# Substitutions in a minibinder against 6-carboxy-5,6,7,8-tetrahydropterin synthase

The target was 6-carboxy-5,6,7,8-tetrahydropterin synthase from the FCB group.

Target sequence: MPISYLTRIVEFSATHTIRRADWTEEQNVREFGRAAGEHGHRYQCRVTVKGPLAAEAGGVMSLETLDGLLAREITHRLDGRSINQALPEFGLEAGRRLATGEALAVSVWERIAPQLPRGVHLHAVRIQEGPHLYSEYFGEA

Starting binder: MKRLRIVIEKAEDYRIKVVDGLFIVVFRVDGEEYPVVVKAVDISPRRLPDGRLVIDIELDDDNQ

Folding the sequences together gives this model.
């Protein structure tokens, strides 16, 4: 059965800090530089899903359903907020993930994938955090 | 292995340092340096003919 792809995009503005709790202030600044301070980006998140075409959905899945999912799980959670505060996996305590673009791509994948309709799977999540840099996560090989 | 890719548009040059289990790629664009911080099992940077720097990344299972 042929597999088709559907890509939807959301944008949001958020701040973040890249810091390790087990490092001193000097270590964080030395190793992470400008990223160790709170700073913001206009993010673009591209979510691509895949699956067979579903006649009743008019494609891989309903656009309205996918857009609603992305708005709820991404835009409404992050827009105008600190990623470190909005998503618990990125908190500033020891043992949490660093709030990097690549880690955010993984986190978005983990939050979206279980909510997709039967037979529809994630293909990729891309996080762009400026004109020069994006991270794209493809799941397990 | 989980597959991740980082793409840096128009990187003039870059260097990689490894600090306490992190790969830190420092790249330069328009004379300014920027870090990309990756907790990974391995990274494979390559430069494309069009000037993009692509970093293929092998992540640990669920423990980043």
């Amino acid at each position: 059965m042929p597999i088709s792809y559907l890509t939807r995009i959301v944008e949001f503005s958020a701040t973040h800090t890249i810091r390790r709790a087990d490092w001193t202030e000097e270590q964080n600044v030395r190793e992470f530089g400008r990223a160790a301070g709170e700073h913001g980006h206009r993010y673009q998140c591209r979510v691509t899903v895949k699956g067979p075409l579903a006649a009743e959905a008019g494609g891989v899945m309903s656009l309205e359903t996918l857009d609603g999912l992305l708005a709820r799980e991404i835009t409404h959670r992050l827009d105008g907020r600190s990623i470190n505060q909005a998503l618990p996996e990125f908190g500033l305590e020891a043992g949490r993930r660093l709030a990097t673009g690549e880690a955010l791509a993984v986190s978005v994948w983990e939050r979206i994938a279980p909510q997709l309709p039967r037979g529809v799977h994630l293909h990729a999540v891309r996080i762009q955090e400026g004109p020069h840099l994006y991270s794209e996560y493809f799941g397990e090989a | 292995m989980k597959r991740l890719r980082i793409v840096i548009e128009k990187a003039e040059d870059y260097r990689i340092k490894v600090v306490d289990g992190l790969f830190i790629v420092v790249f330069r664009v328009d004379g300014e340096e920027y870090p990309v911080v990756v907790k990974a099992v391995d990274i494979s940077p390559r430069r494309l003919p069009d000037g993009r720097l692509v970093i293929d990344i092998e992540l640990d299972d669920d423990n980043q």

All structures and outcomes here were predicted computationally, and none was tested experimentally.

Variant 1. V19Y/P35E replaced a valine resting on target W23 and E31 and a proline grazing target F32, R34 and A35. The bottom line was poorer predicted binding. The binder could not be placed reliably, leaving the cause unclear, and the starting design remained the running best.

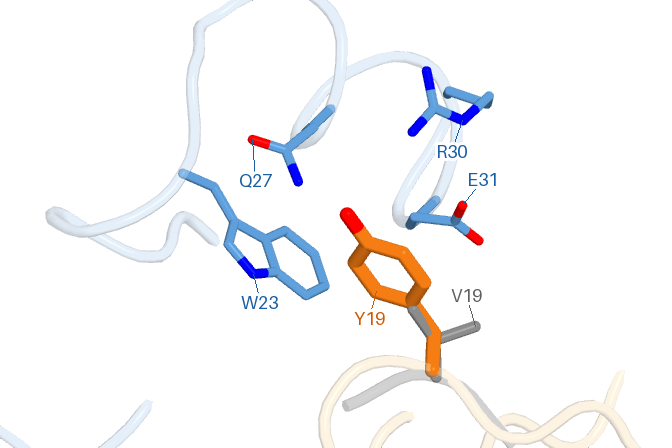
V19Y overlaid on the earlier pose, with the old side chain gray, the new one orange and target W23, Q27, R30 and E31 blue. Dashes in these pictures mark polar contacts in a single prediction; the text follows the consensus of the predictions, so the two can differ.

Variant 2. I24Y/V38K changed an isoleucine packed against target E31 and F32 and a valine just reaching target E102. The verdict was a large predicted loss. No dependable pose emerged; the larger, more polar side chains may have fitted poorly.

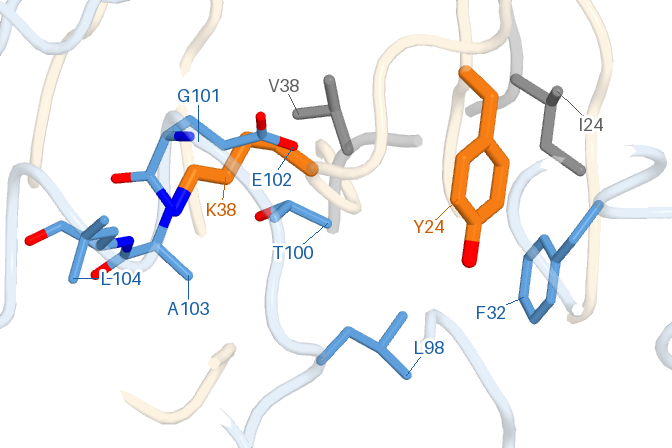
I24Y/V38K overlaid on the earlier pose, near target F32, L98 and E102.

Variant 3. R5Y/D20L/V38E altered binder R5, which paired with the target E136 backbone and touched F138; D20, which bonded to target R20 and W23; and V38, beside target E102. This amounted to a major downgrade in predicted binding. The pose was uncertain, though removing the aspartate's salt bridge plausibly contributed.

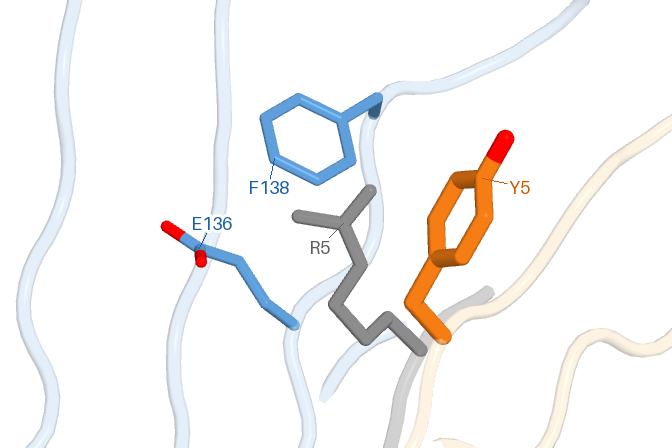
R5Y with target E136 and F138.

Variant 4. K2R/E9N changed a lysine lying against target Y137 and E140 and a glutamate backbone-paired with target H132. Benchmarked against the running best, it ranked higher for predicted binding and was carried forward. Those contacts persisted, and N9 added a hydrogen bond to the target P131 backbone. That bond may have helped, but neither substitution was tested alone.

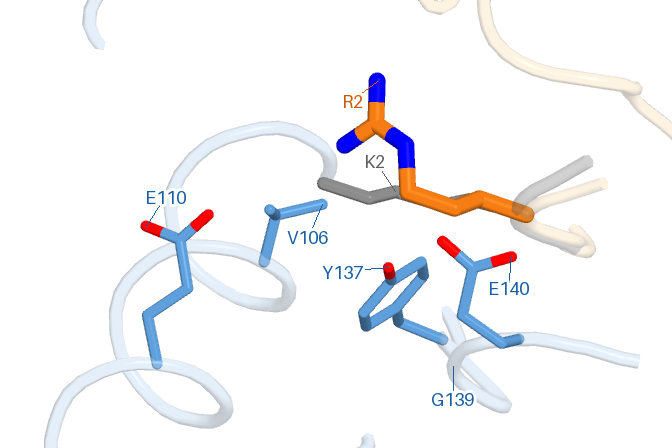
K2R with target Y137, G139 and E140.

Variant 5. R3P/I8N replaced an arginine backbone-bonded to target F138 and G139 and an isoleucine brushing target H132 and L133. It made predicted binding much weaker. The binder's placement was unresolved, but proline lacks a backbone NH and probably disrupted strand pairing.

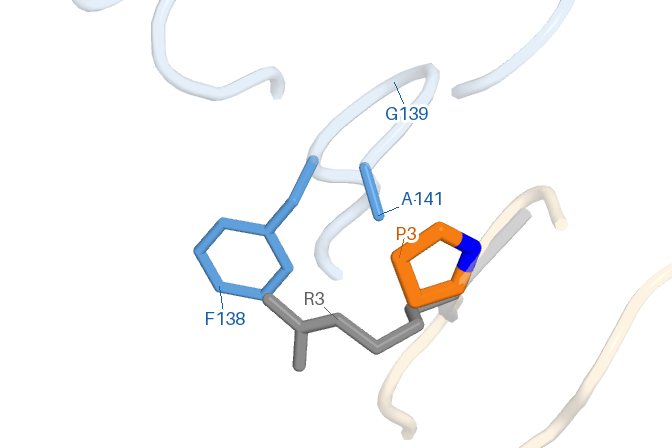
R3P with target F138, G139 and A141.

Variant 6. V7Y/I8T changed a valine paired with and packed against target Y134, plus the isoleucine near target L133. The bottom line was far poorer predicted binding. Y7 hydrogen-bonded to target R126 and T8 to the target H132 backbone, while binder I6, N9 and D20 lost contacts. The new polar bonds may not have repaid the cost of shedding water.

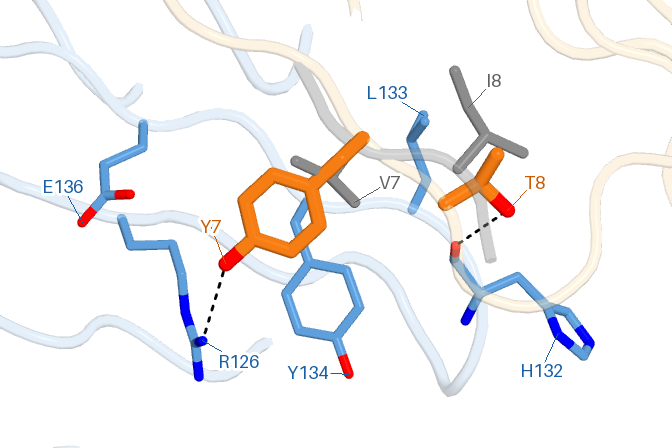
V7Y/I8T with target R126, H132, L133 and Y134.

Variant 7. L4F/R5D/I8A altered residues that respectively packed against target E102 and Y137, paired with E136, and grazed H132 and L133. The computed verdict was a heavy loss. Without a trustworthy pose, crowding by phenylalanine and repulsion between aspartate and target E136 remained only possibilities.

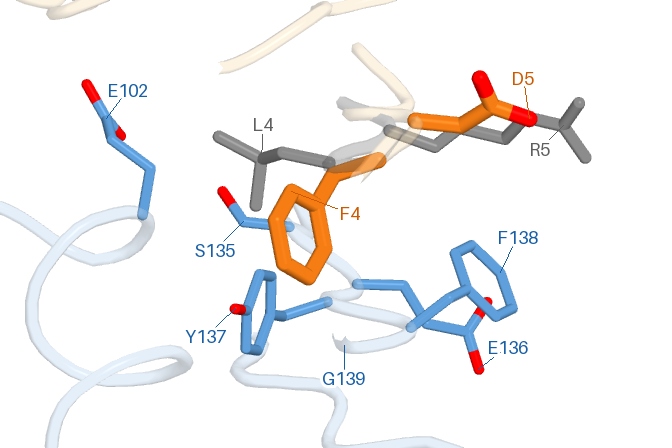
L4F/R5D overlaid on the earlier pose, near target E102, E136 and Y137.

Variant 8. I6V/K39R/E58D changed an isoleucine touching target E102 and S135 and two residues without persistent target contacts. It was a predicted upgrade to binding and became the running best. V6 kept only the target S135 contact, and R39 sat near the like-charged target R20. These contacts did not explain the gain.

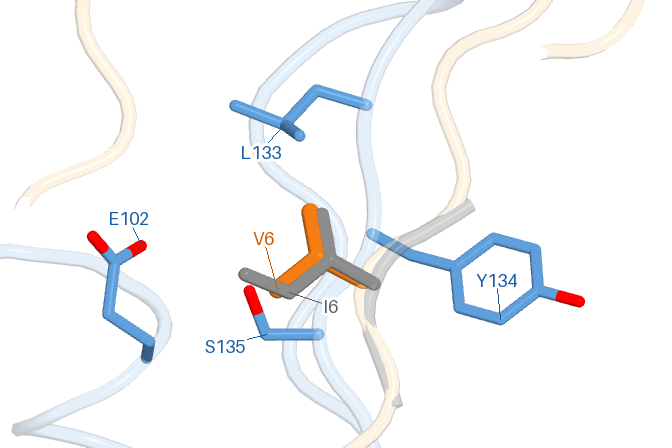
I6V with target E102, L133 and S135.

Variant 9. R3K/F27Y replaced the arginine paired with target F138 and G139 and a phenylalanine resting on target L133. Against the running best, it ranked higher for predicted binding and was kept. K3 retained the backbone bonds and touched target A141, Y27 eased off target L133, and binder D20 regained a hydrogen bond to target W23. Either substitution could have been responsible.

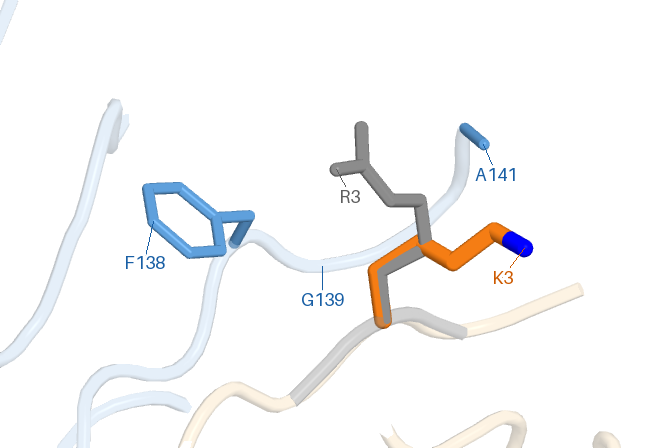
R3K with target F138, G139 and A141.

Variant 10. R5E/L59F changed the arginine paired with target E136 and a leucine against target Y137. It made modelled binding weaker. Backbone pairing survived, but F59 left target Y137 and only skimmed V106. Lost packing or an acid beside target E136 may have outweighed new contacts elsewhere.

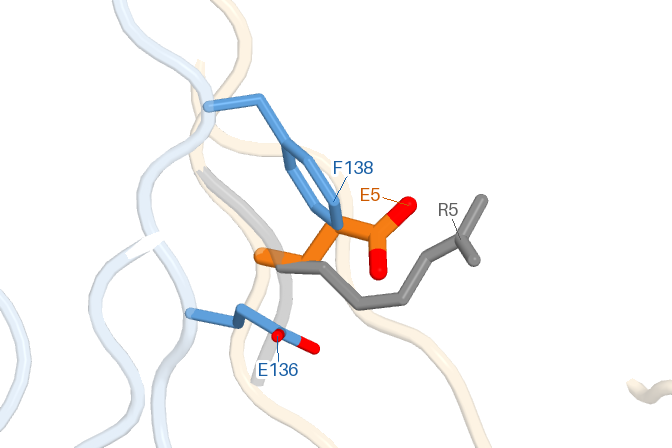
R5E with target E136 and F138.

Variant 11. V7F/I8V/R39D altered residues packed against target Y134 and L133, plus the arginine near target R20. The bottom line was poorer predicted binding. F7 held its contacts and the like-charge pairing disappeared, but V8 scarcely reached target L133 and binder K3 lost its backbone bonds, suggesting a loosened strand.

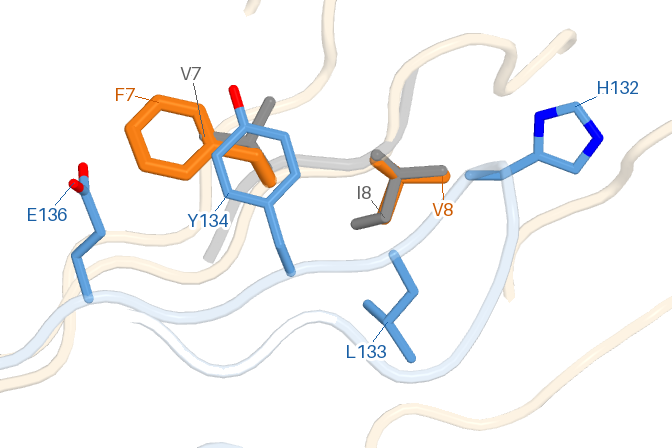
V7F/I8V with target H132, L133 and Y134.

Variant 12. L22R/Q64E replaced a leucine against target F32 and a glutamine grazing target R97 and E110. The verdict was a large predicted loss. R22 gave up that packing and approached target R20, while E64 merely brushed target G95. Trading a hydrophobic contact for charge repulsion was the likelier cause.

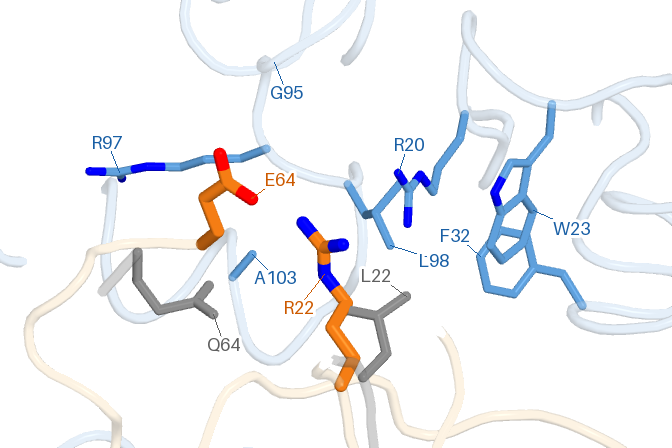
L22R/Q64E with target R20, F32, G95 and R97.

Variant 13. K3F/V6K changed the lysine contacting target F138, G139 and A141 and the valine on target S135. This was a steep downgrade in predicted binding. F3 packed against target F138, and K6 formed a salt bridge with target E102 and a hydrogen bond with S135. However, binder P35, V37 and L59 lost packing, suggesting that the larger residues unsettled the wider fit.

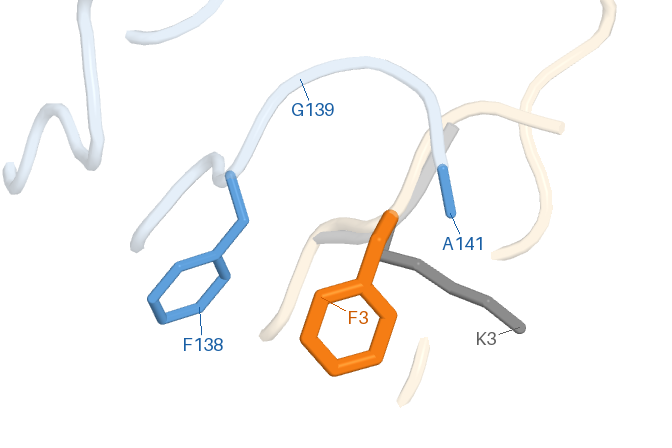
K3F with target F138, G139 and A141.

Variant 14. R5K/P35S replaced the arginine paired with target E136 and a proline now packed against target F32 and A35. Benchmarked against the running best, it ranked far lower for predicted binding. K5 added packing, but S35 hardly touched target F32, and binder I8 lost target L133. Losing proline's rigid, nonpolar ring may have mattered.

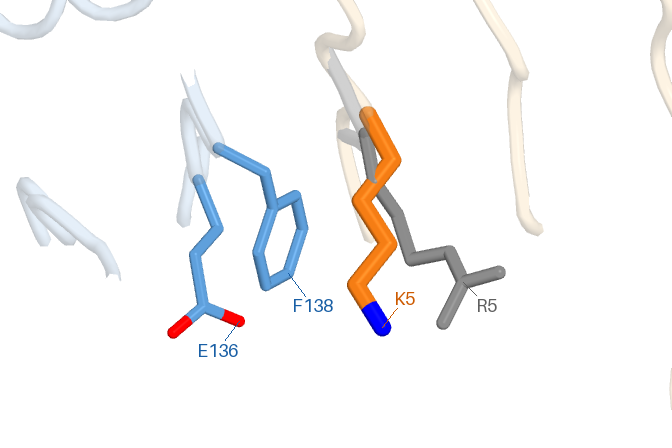
R5K with target E136 and F138.

Variant 15. M1L/V7A changed a methionine whose backbone bonded to target E140 and A141 and the valine on target Y134. It left predicted binding about the same and was not kept. L1 retained the target A141 bond and A7 still paired and packed with target Y134, suggesting that these positions relied mainly on their backbones.

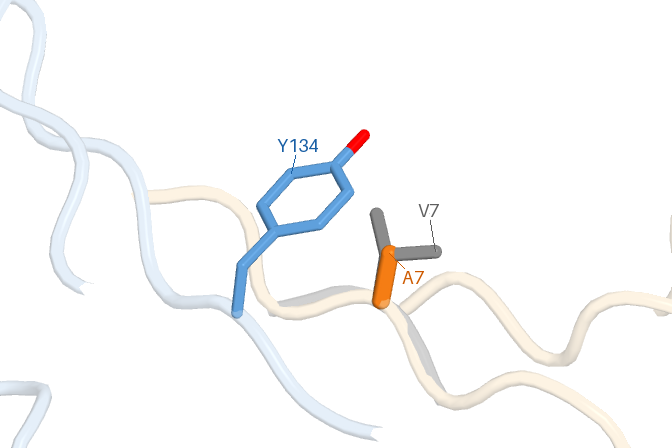
V7A with target Y134.

Variant 16. K3L/K17S replaced one lysine contacting target F138, G139 and A141 and another salt-bridged to target E31. The bottom line was much poorer predicted binding. L3 kept its backbone bonds but lost target A141, and S17 made no salt bridge. Removing two positive charges probably suited this acid-rich site badly.

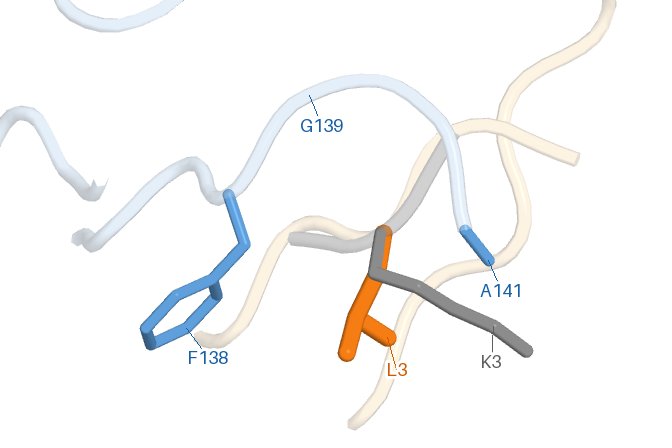
K3L with target F138, G139 and A141.

Variant 17. K10I/K17R changed a lysine skimming target H132 and the one bridging to target E31. The computed verdict was a loss. Both new residues preserved those contacts, while binder P35 and V37 lost packing against target F32 and L98, respectively. That loosening might explain the result, though its origin was unclear.

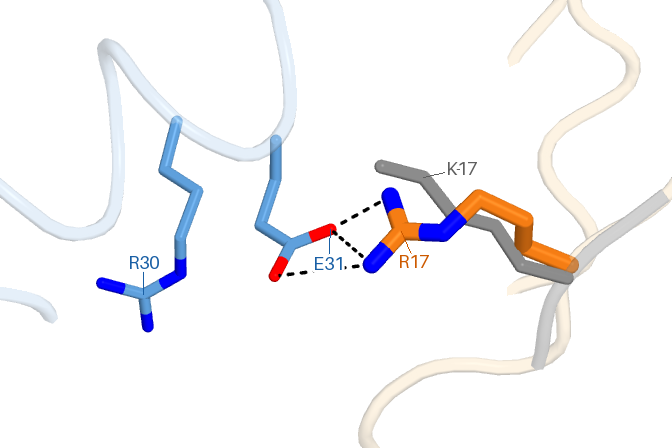
K17R with target R30 and E31.

Variant 18. I8L/D20I replaced the isoleucine on target L133 and the aspartate bonded to target R20 and W23. It counted as a downgrade in predicted binding. L8 kept its packing, but nonpolar I20 could form neither the salt bridge nor the hydrogen bond, which probably contributed.

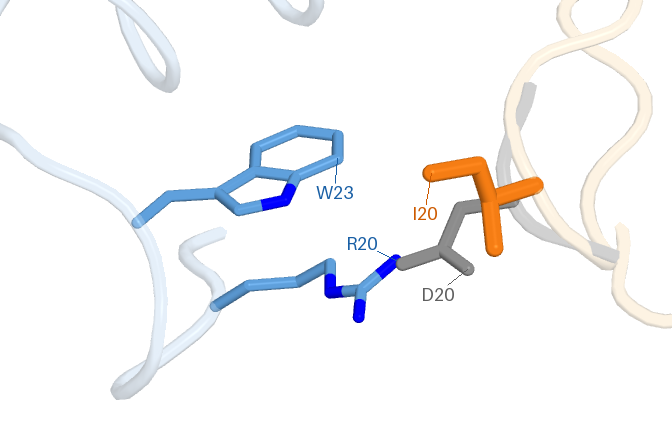
D20I with target R20 and W23.

Variant 19. L4A/K17N/D61F changed the leucine against target E102 and Y137, the lysine bridging to target E31, and an aspartate near target E140. It made predicted binding weaker. A4 touched only target Y137, and N17 and F61 had no lasting contacts. Lost packing and the broken salt bridge apparently outweighed any relief of repulsion and a new bridge from binder R5 to target E136.

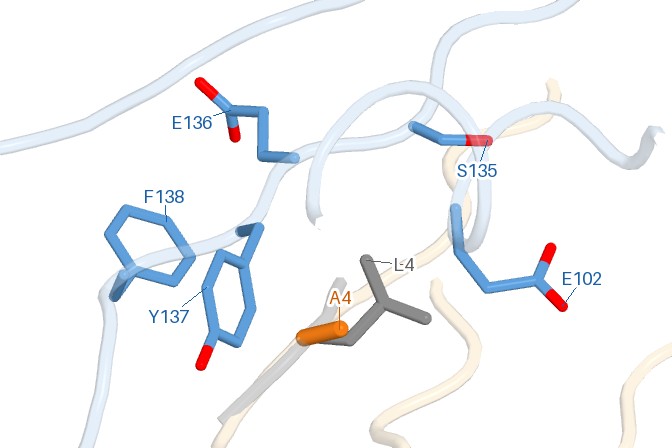
L4A with target E102, E136 and Y137.

The overall best was variant 9, carrying K2R/R3K/I6V/E9N/F27Y/K39R/E58D. It ranked far above the start for predicted binding, and its interface was modelled with confidence.

Final binder: MRKLRVVINKAEDYRIKVVDGLFIVVYRVDGEEYPVVVRAVDISPRRLPDGRLVIDIDLDDDNQ

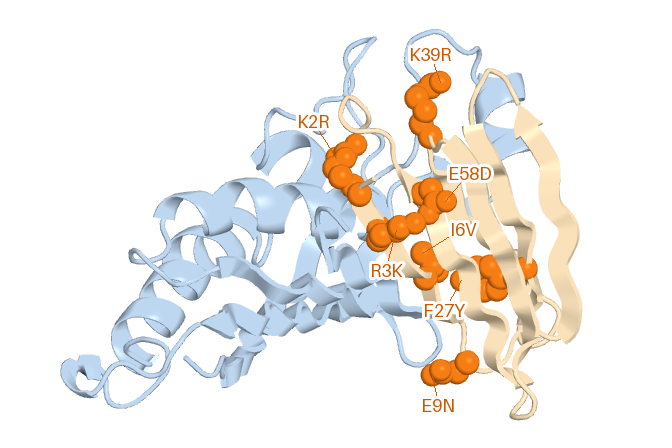
The final complex, with the target pale blue, the binder pale orange and side chains differing from the start as orange spheres.

The predictions favored a binder whose first strand and flanking residues paired with target H132 to A141 through the backbones of positions 1, 3, 5, 7 and 9. Along it, the best design had basic R2, K3 and R5, aliphatic L4, V6 and I8, a small residue at 7, and N9 reaching target P131. Binder L59 added packing against target Y137.

At a second patch, the predictions favored binder K17 opposite target E31 and D20 against target R20 and W23. Nonpolar V19 lay on target W23, and nonpolar L22, P35 and V37 surrounded target F32.

Substitutions always came in groups, so individual preferences remained inferences. The predictions disfavored variants with proline or hydrophobic residues at binder position 3, lysine at 6, aromatics at 7, smaller or polar residues at 8, charge at 22 or 38, or any tested replacement of L4, R5, K17, D20 or P35. They favored mostly conservative changes that preserved both the strand pairing and the hydrophobic packing.